# Mutations in an antibody Fv modelled against a DUF4222 protein

The target was a DUF4222 domain-containing protein from Enterobacterales, and the sequence used may represent a single domain of it. Its binding site spanned several strands, neighbouring loops and part of a helix, mixing nonpolar side chains with charged ones.

Target sequence: MFDMNDYPCPRQSYKDDRGTLVTIISVEERRVVFMRDGYPYPCIRPMYNFLAKFKKIAEEEGQPSR

Starting antibody Fv: VH: QVQLQESGPGLVKPSETLSLTCTVSGGSISSSIYLWGWIRQPPGKGLEWIGSILGTDYTFYNPSLKSRVTISVDTSKNQFSLKMNSMTAADTAVYYCARIKAQEIDDDDDGSQLFMDYWGQGTLVTVSS VL: QSALTQPPSVSGAPGQRVAISCTGSSASSGDSSPVHWYQQLPRTAPKLLIYGNSKRASGVPDRFSGSQSGTSASLVITGLQPEDEADYFCQSYDTSLKADVFGTGTKVTVL

Co-folded model of the target and the binder:
Amino acid sequence: MFDMNDYPCPRQSYKDDRGTLVTIISVEERRVVFMRDGYPYPCIRPMYNFLAKFKKIAEEEGQPSR
Amino acid sequence: QVQLQESGPGLVKPSETLSLTCTVSGGSISSSIYLWGWIRQPPGKGLEWIGSILGTDYTFYNPSLKSRVTISVDTSKNQFSLKMNSMTAADTAVYYCARIKAQEIDDDDDGSQLFMDYWGQGTLVTVSS
Amino acid sequence: QSALTQPPSVSGAPGQRVAISCTGSSASSGDSSPVHWYQQLPRTAPKLLIYGNSKRASGVPDRFSGSQSGTSASLVITGLQPEDEADYFCQSYDTSLKADVFGTGTKVTVL
């Protein structure tokens, strides 16, 4: 079942099963564009392929801005 | 179909700055899933990747050229541009613009590598004193 | 200096098989980078032929095939045709140079 919290969004961090960190740049035409830590160029994968390889990193909950 | 066309001067004096523009038709340069790049070929020689841009913000340059190369986008004109400072005779080449796509794969290969699926016709730039 | 090395030329008669090697002078850091191939007909821009080691671009005949093993890749043309006379370039990402690199190029001559 689809959930907006599972949909990649810009600036989110994900990691693969080897612990490689990636940062989402954009999502378009069901493709995820992201930067891999340690790689100097963008990567582009179909959404299903990205979600099969990468898991979202839980973000630390901060205090509300005032 | 996406089409790319280079424009700019064919002759540049040594030490001056090359400025080239690539006009894109049949597609939008503001797409976030394609990169737009420049490649050059000295006469009778091989190809050299100069650099590429994703969107308006993310530039990737060949480290051997990075100190003198700037790539930019004008979304209102559907164009991207190359500036290369301090031109010398060694920079004489045909300059191509290209659309860059990532390989899409569905297995465990590291297949998010970039390739040029559409090329402009090329424009000869001669550096002569 | 790391580069993708190709033989300067290969030749064959119509209908024959030719193979073009593409060899890196330095190994990848344990990750094999896919190799892409371009055909450049005389006095024209390059055109994508093979991507991701072995996938043919749209409209490319199945007599063109590609493969990769380690730091070496190969483009094979079977049933060689006169219109295959061109320069062929491989391309991949070089981790030591941190750049996309093209091979030195191979001229295919049809006898």
């Amino acid at each position: 079942m689809f959930d907006m919290n599972d949909y990649p969004c810009p600036r989110q961090s994900y990691k693969d099963d080897r612990g490689t960190l990636v940062t989402i740049i954009s999502v378009e035409e069901r493709r995820v564009v992201f930067m891999r830590d340690g790689y100097p160029y963008p990567c582009i994968r179909p959404m299903y392929n990205f979600l099969a390889k990468f898991k979202k990193i839980a973000e630390e909950e901060g205090q509300p801005s005032r | 179909q996406v089409q790319l066309q280079e424009s700019g001067p064919g002759l540049v004096k040594p030490s001056e700055t090359l400025s080239l523009t690539c006009t894109v038709s049949g597609g939008s340069i503001s797409s976030s899933i394609y990169l737009w790049g420049w490649i050059r070929q000295p006469p009778g020689k091989g190809l050299e990747w100069i650099g590429s841009i994703l969107g308006t913000d993310y530039t990737f340059y060949n480290p051997s050229l990075k100190s003198r190369v700037t790539i930019s986008v004008d979304t209102s004109k559907n164009q991207f541009s190359l500036k290369m400072n301090s031109m010398t005779a060694a920079d004489t080449a045909v300059y191509y613009c290209a659309r860059i796509k990532a390989q899409e794969i569905d297995d465990d290969d590291d297949g998010s590598q970039l390739f040029m699926d559409y090329w402009g016709q090329g424009t000869l730039v001669t550096v002569s004193s | 200096q790391s580069a993708l090395t190709q033989p300067p030329s290969v030749s064959g008669a119509p209908g024959q098989r030719v193979a073009i090697s593409c060899t890196g002078s330095s190994a990848s850091s344990g990750d094999s980078s896919p190799v892409h191939w371009y055909q450049q007909l005389p006095r024209t821009a390059p055109k994508l032929l093979i991507y991701g080691n072995s996938k043919r671009a749209s409209g490319v005949p199945d007599r063109f095939s590609g493969s990769q093993s380690g730091t070496s890749a190969s483009l094979v043309i079977t049933g060689l045709q006169p219109e295959d006379e061109a320069d062929y370039f491989c391309q991949s990402y070089d981790t030591s140079l941190k750049a996309d690199v093209f091979g030195t190029g191979t001229k295919v001559t049809v006898l």

Residues are numbered sequentially along each chain, rather than by an antibody convention. All structures and binding outcomes were computed, and none was tested experimentally. Each step was made on the running best and compared with it.

## Light-chain K98->F

Light-chain K98, in CDR-L3, only grazed target P40. The calculation was indifferent to K98->F, and the starting design remained the running best. Phenylalanine packed against P40, as aromatic rings often do against proline, but this contact apparently added little.

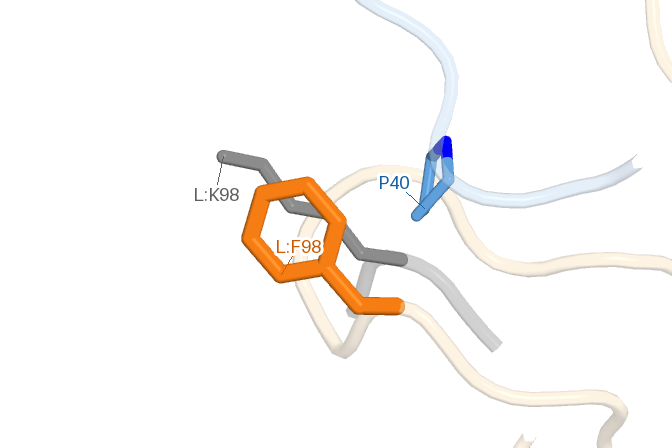
Light-chain K98->F beside target P40, with the old side chain gray, the new one orange and target residues blue. Only one of the repeated predictions is pictured each time, with dashes for its possible hydrogen bonds; a bond that most other predictions lack is treated as absent in the text.

## Light-chain D31->G

Light-chain D31, in CDR-L1, had no persistent contact with the target. D31->G left predicted binding about the same and was dropped. Glycine also made no contact, although heavy-chain I105 now met target C43 and heavy-chain D110 formed a backbone hydrogen bond with target Y39. The aspartate seemed dispensable.

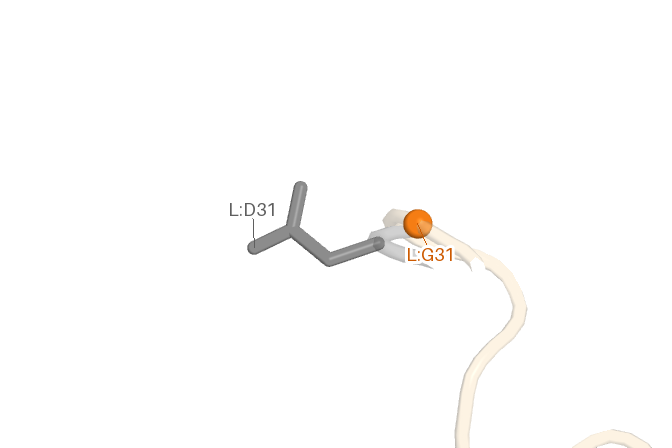
Light-chain D31->G, with the old binder laid onto the new pose and no target residue close enough to draw.

## Heavy-chain Y58->W

Heavy-chain Y58, in CDR-H2, rested against the strand residue I25 of the target. Y58->W was neither favored nor disfavored, so tyrosine stayed. Tryptophan kept that contact and also reached target M35, suggesting room for a larger ring but little reward for one.

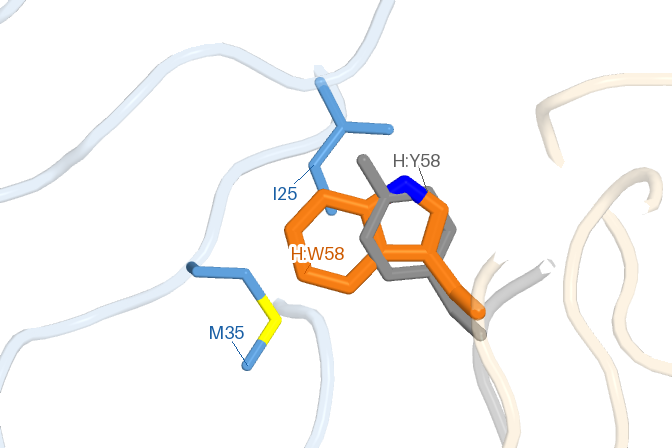
Heavy-chain Y58->W with target I25 and M35.

## Heavy-chain E104->W/Q113->Y

In CDR-H3, heavy-chain E104 formed a salt bridge with target R31 and packed against R31 and P46, while Q113 hydrogen-bonded to target Y41. Replacing both had no appreciable effect on predicted binding, and neither mutation was kept. W104 lay against target R45 and P46, Y113 made no lasting contact, and heavy-chain I33 gained target I44. New packing may have offset the lost polar interactions.

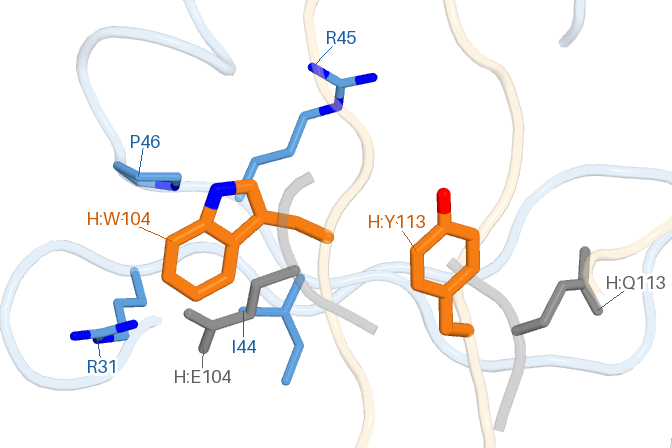
Heavy-chain E104->W/Q113->Y with target R31, I44, R45 and P46, the old binder laid onto the new pose.

## Heavy-chain L114->V / light-chain Y93->V

Heavy-chain L114 in CDR-H3 and light-chain Y93 in CDR-L3 both touched target Y41, and Y93 also met P40. The calculation rated the double valine variant level with the running best, which stood. V114 lost contact and V93 retained only Y41, but heavy-chain I105 gained a backbone-to-backbone hydrogen bond with target I44, possibly compensating for the smaller side chains.

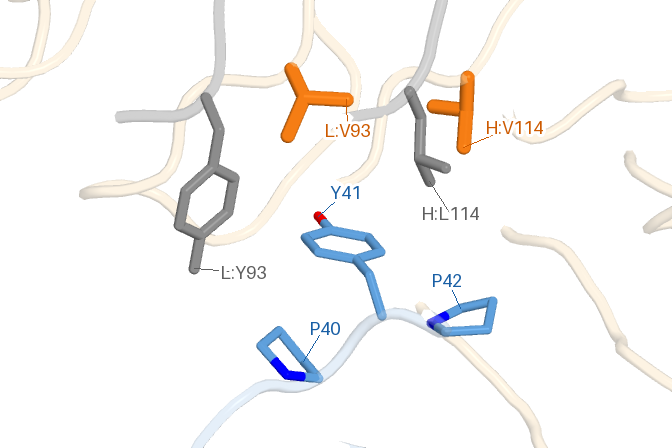
Heavy-chain L114->V and light-chain Y93->V with target P40, Y41 and P42.

## Heavy-chain S32->L/I105->Q

Heavy-chain S32, in CDR-H1, hydrogen-bonded to target S26 and E28, while I105, in CDR-H3, packed against target R45. Predicted binding hardly moved, and the pair was set aside. L32 packed on S26 and made backbone hydrogen bonds with S26 and E28. Q105 kept the R45 packing, hydrogen-bonded to that residue and paired with the backbone of target I44. One position lost a polar side chain as the other gained one, perhaps an even exchange.

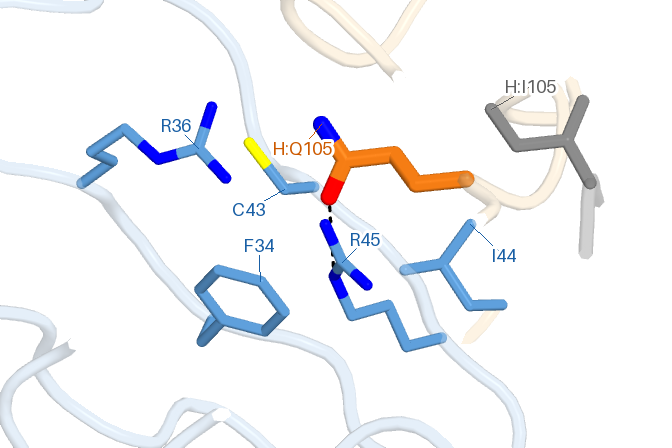
Heavy-chain I105->Q near target C43, I44 and R45, with the old binder laid onto the new pose.

## Heavy-chain D107->G / light-chain D31->Y

Heavy-chain D107, in CDR-H3, brushed the target's helical residues N49 and K53, and light-chain D31 had no stable partner. These mutations were predicted to make little difference and were not retained. G107 stayed marginal, while Y31 packed against target R36 and hydrogen-bonded to it. Since aspartate, glycine and tyrosine all fared similarly at light-chain position 31, it was probably peripheral.

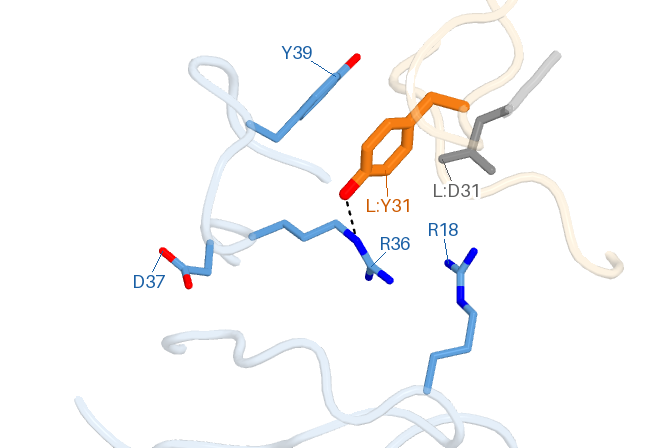
Light-chain D31->Y with target R18, R36, D37 and Y39.

## Heavy-chain L114->T

Heavy-chain L114 lay against the ring of target Y41. With L114->T the prediction was essentially unchanged, leaving the starting design in place. Threonine still touched Y41, and light-chain K98 settled against target P40. Together with the earlier valine variant, this suggested that a large hydrophobic side chain was unnecessary here.

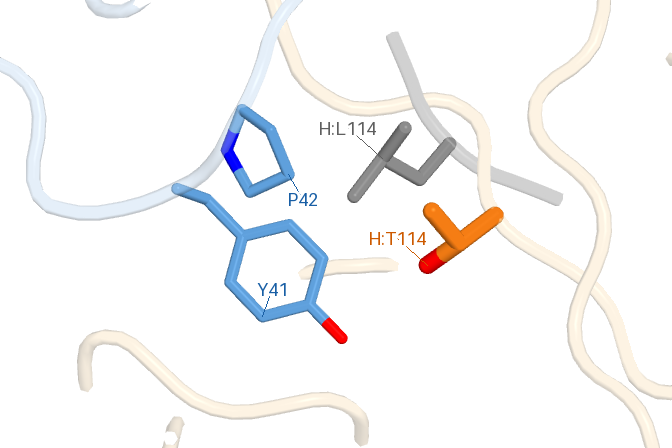
Heavy-chain L114->T with target Y41 and P42.

## Heavy-chain D110->E/G111->V

Within CDR-H3, heavy-chain D110 formed a salt bridge with target R18, and G111 had no consistent contact. The pair was predicted to boost binding and became the running best. E110 bridged both R18 and R36 and packed against R36, while V111 met target Y39 and C43. Nearby, heavy-chain I105 gained packing with target C43 and a backbone-to-backbone hydrogen bond with I44, and heavy-chain D107 hydrogen-bonded to target N49. Glutamate's reach and valine's nonpolar surface may both have helped, and replacing glycine may have stiffened the loop. Their contributions could not be separated.

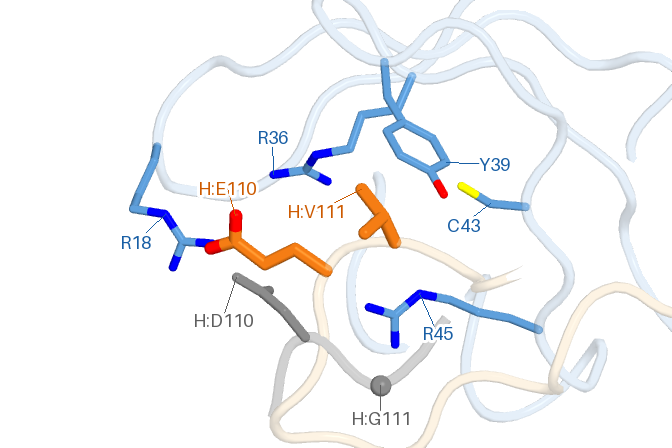
Heavy-chain D110->E/G111->V with target R18, R36, Y39, C43 and R45.

## Heavy-chain L35->Q

Heavy-chain L35, in CDR-H1, packed against the loop residue P42 of the target. L35->Q was roughly neutral in the calculation and was discarded. Glutamine preserved that contact, although heavy-chain A102 lost target I44 and heavy-chain I105 lost target C43. The position apparently tolerated a polar side chain of similar size.

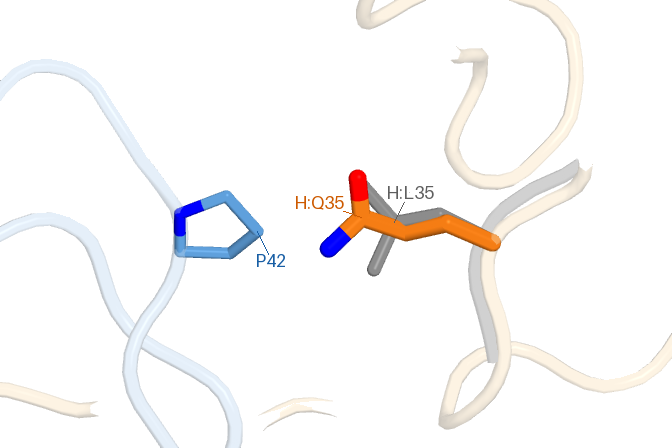
Heavy-chain L35->Q with target P42.

## Heavy-chain L35->Y/A102->T

Heavy-chain L35 touched target P42, and A102, in CDR-H3, touched the nearby I44. The calculation strongly disfavored this pair, and it was rejected. The variant could not be placed reliably on the target, so no contacts were available to explain the result. Both replacements were larger, making crowding plausible, but either could have been responsible.

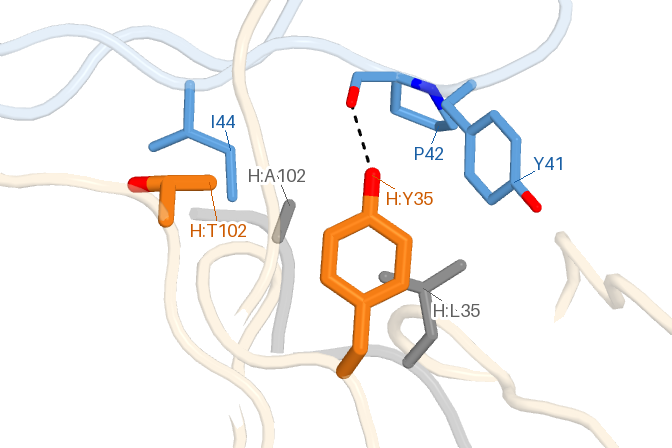
Heavy-chain L35->Y/A102->T with target Y41, P42 and I44.

## Heavy-chain D109->S / light-chain A99->R

Heavy-chain D109, in CDR-H3, made a backbone hydrogen bond with target R45, and light-chain A99, in CDR-L3, only skimmed target Y41. The combination was favored by the calculation, and both mutations were carried forward. S109 kept the hydrogen bond and R99 remained marginal. Heavy-chain I105 lost target C43, heavy-chain D107 lost its bond to target N49, and heavy-chain E110 came near the like-charged target D16. These contacts did not explain the gain. Both mutations reduced the binder's net negative charge, which might have eased repulsion around the acidic CDR-H3.

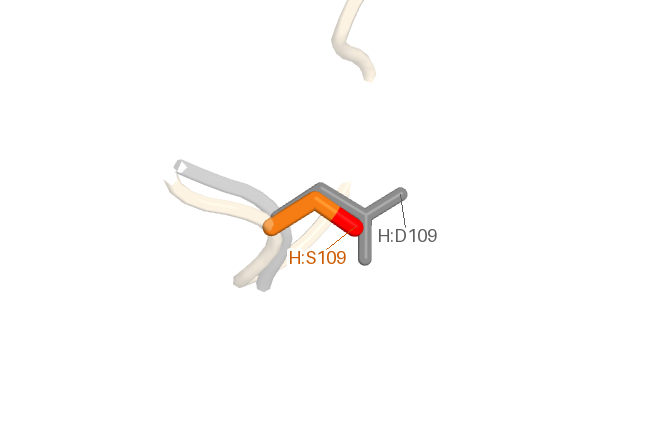
Heavy-chain D109->S, with no target residue close enough to draw.

## Heavy-chain F60->Y/E110->D

Heavy-chain F60, in CDR-H2, packed against target M35, P40, Y41 and P42. Heavy-chain E110 bridged target R18 and R36 while lying near D16. Mutating both was predicted to diminish binding, so the running best stood. Y60 retained its packing partners, and D110 kept both salt bridges while no longer approaching D16, leaving no obvious cause. Burying a hydroxyl may have been costly, or the shorter acid may have made poorer bridges.

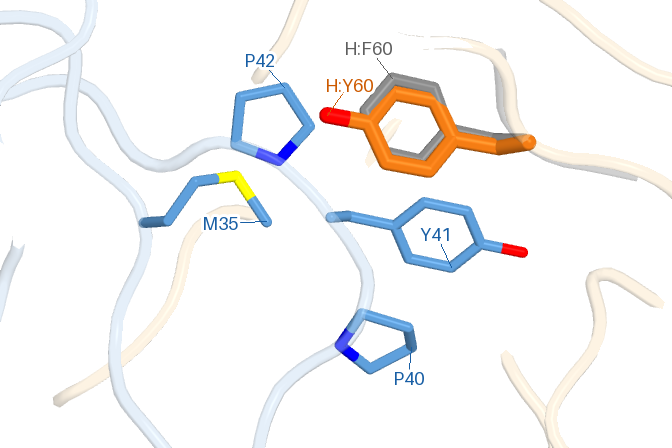
Heavy-chain F60->Y with target M35, P40, Y41 and P42.

## Heavy-chain I33->L

In the running best, heavy-chain I33 of CDR-H1 packed only against target E28. The calculation favored I33->L, which became the new running best. Leucine touched target E28, E29 and R31. Because it branches farther from the backbone than isoleucine, it probably fitted better along the aliphatic portions of these charged residues.

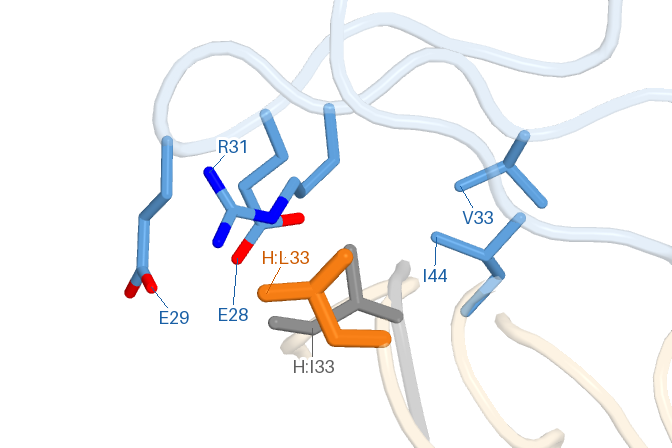
Heavy-chain I33->L with target E28, E29, R31, V33 and I44.

## Heavy-chain E104->Y

Heavy-chain E104 still paired with target R31 and packed against P46. A large drop in predicted binding followed E104->Y, and glutamate was retained. Tyrosine left R31, packed against target R45 and P46, and hydrogen-bonded to N49. Heavy-chain I105 lost both its backbone bond with target I44 and its packing on R45, while heavy-chain E110 no longer lay near target D16. The earlier tryptophan variant had given up the same salt bridge without penalty, albeit in another background and alongside a second mutation. Disturbance of the neighbouring loop contacts was therefore a likelier explanation than the lost bridge alone.

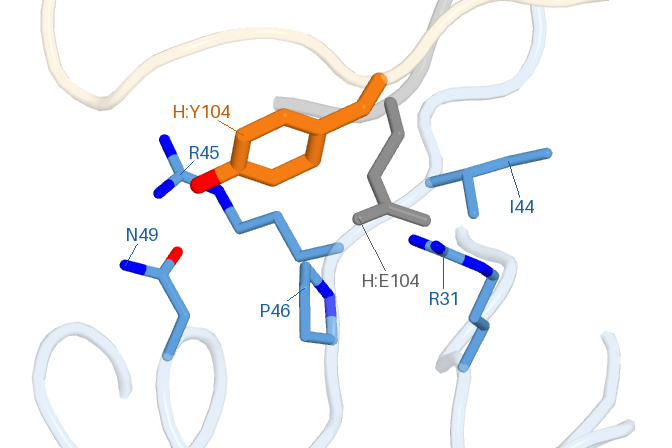
Heavy-chain E104->Y with target R31, I44, R45, P46 and N49.

## Light-chain D100->Q

Light-chain D100, in CDR-L3, packed against target Y41 and made a backbone hydrogen bond with it. D100->Q brought no clear change in predicted binding and was not adopted. Glutamine preserved both interactions, suggesting that neither needed the charge. Heavy-chain E110 no longer sat near target D16, without evident benefit.

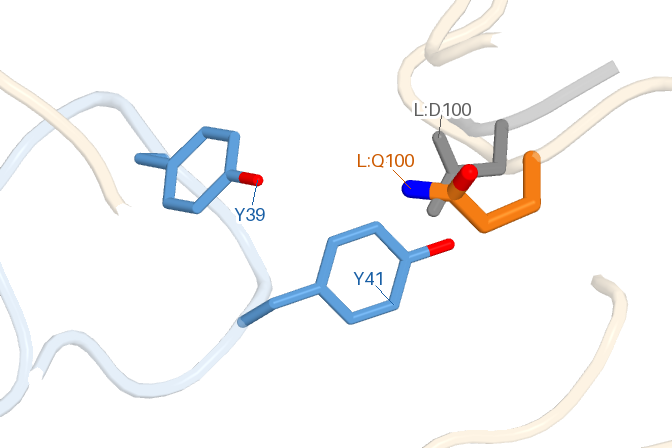
Light-chain D100->Q with target Y39 and Y41.

## The resulting design and what the target wants

The best design overall carried heavy-chain I33->L/D109->S/D110->E/G111->V and light-chain A99->R. The calculation strongly favored it over the start, although its modelled interface was only moderately confident.

Final sequence: VH: QVQLQESGPGLVKPSETLSLTCTVSGGSISSSLYLWGWIRQPPGKGLEWIGSILGTDYTFYNPSLKSRVTISVDTSKNQFSLKMNSMTAADTAVYYCARIKAQEIDDDSEVSQLFMDYWGQGTLVTVSS VL: QSALTQPPSVSGAPGQRVAISCTGSSASSGDSSPVHWYQQLPRTAPKLLIYGNSKRASGVPDRFSGSQSGTSASLVITGLQPEDEADYFCQSYDTSLKRDVFGTGTKVTVL

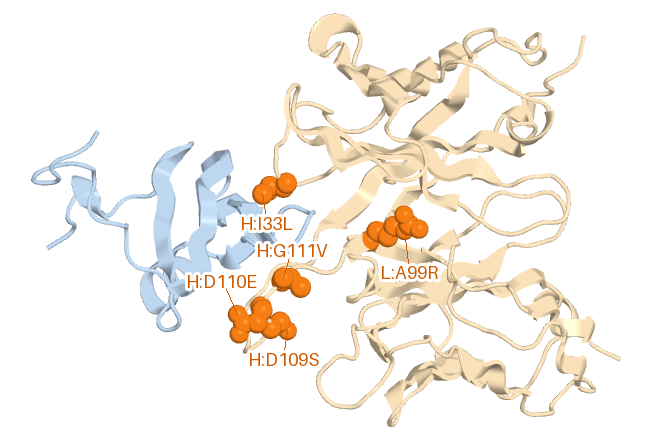
The whole final complex, with the target pale blue, the binder pale orange and side chains that differ from the start shown as orange spheres.

The predictions favored nonpolar and aromatic cover for the target's Y39–P42 loop and adjoining strands. Heavy-chain L35, L54, F60 and A102 and light-chain Y93 supplied much of this, and heavy-chain V111 extended it over target Y39 and C43. At target E28, leucine was preferred to isoleucine at heavy-chain position 33, beside the hydrogen-bonding S31 and S32.

Around this core, the favored design matched acids to the target's basic residues: heavy-chain E104 to R31, D108 to K53, and E110 to R18 and R36. Backbone hydrogen bonds tied heavy-chain I105 and S109 to target I44 and R45. The pairing of heavy-chain S109 with light-chain R99 was also favored, for uncertain reasons.

The predictions argued against tyrosine at heavy-chain position 104, against enlarging heavy-chain positions 35 and 102 together, and against combining heavy-chain Y60 with D110. Mutations at light-chain positions 31, 98 and 100 and heavy-chain positions 58 and 114 made little difference, even when they added contacts.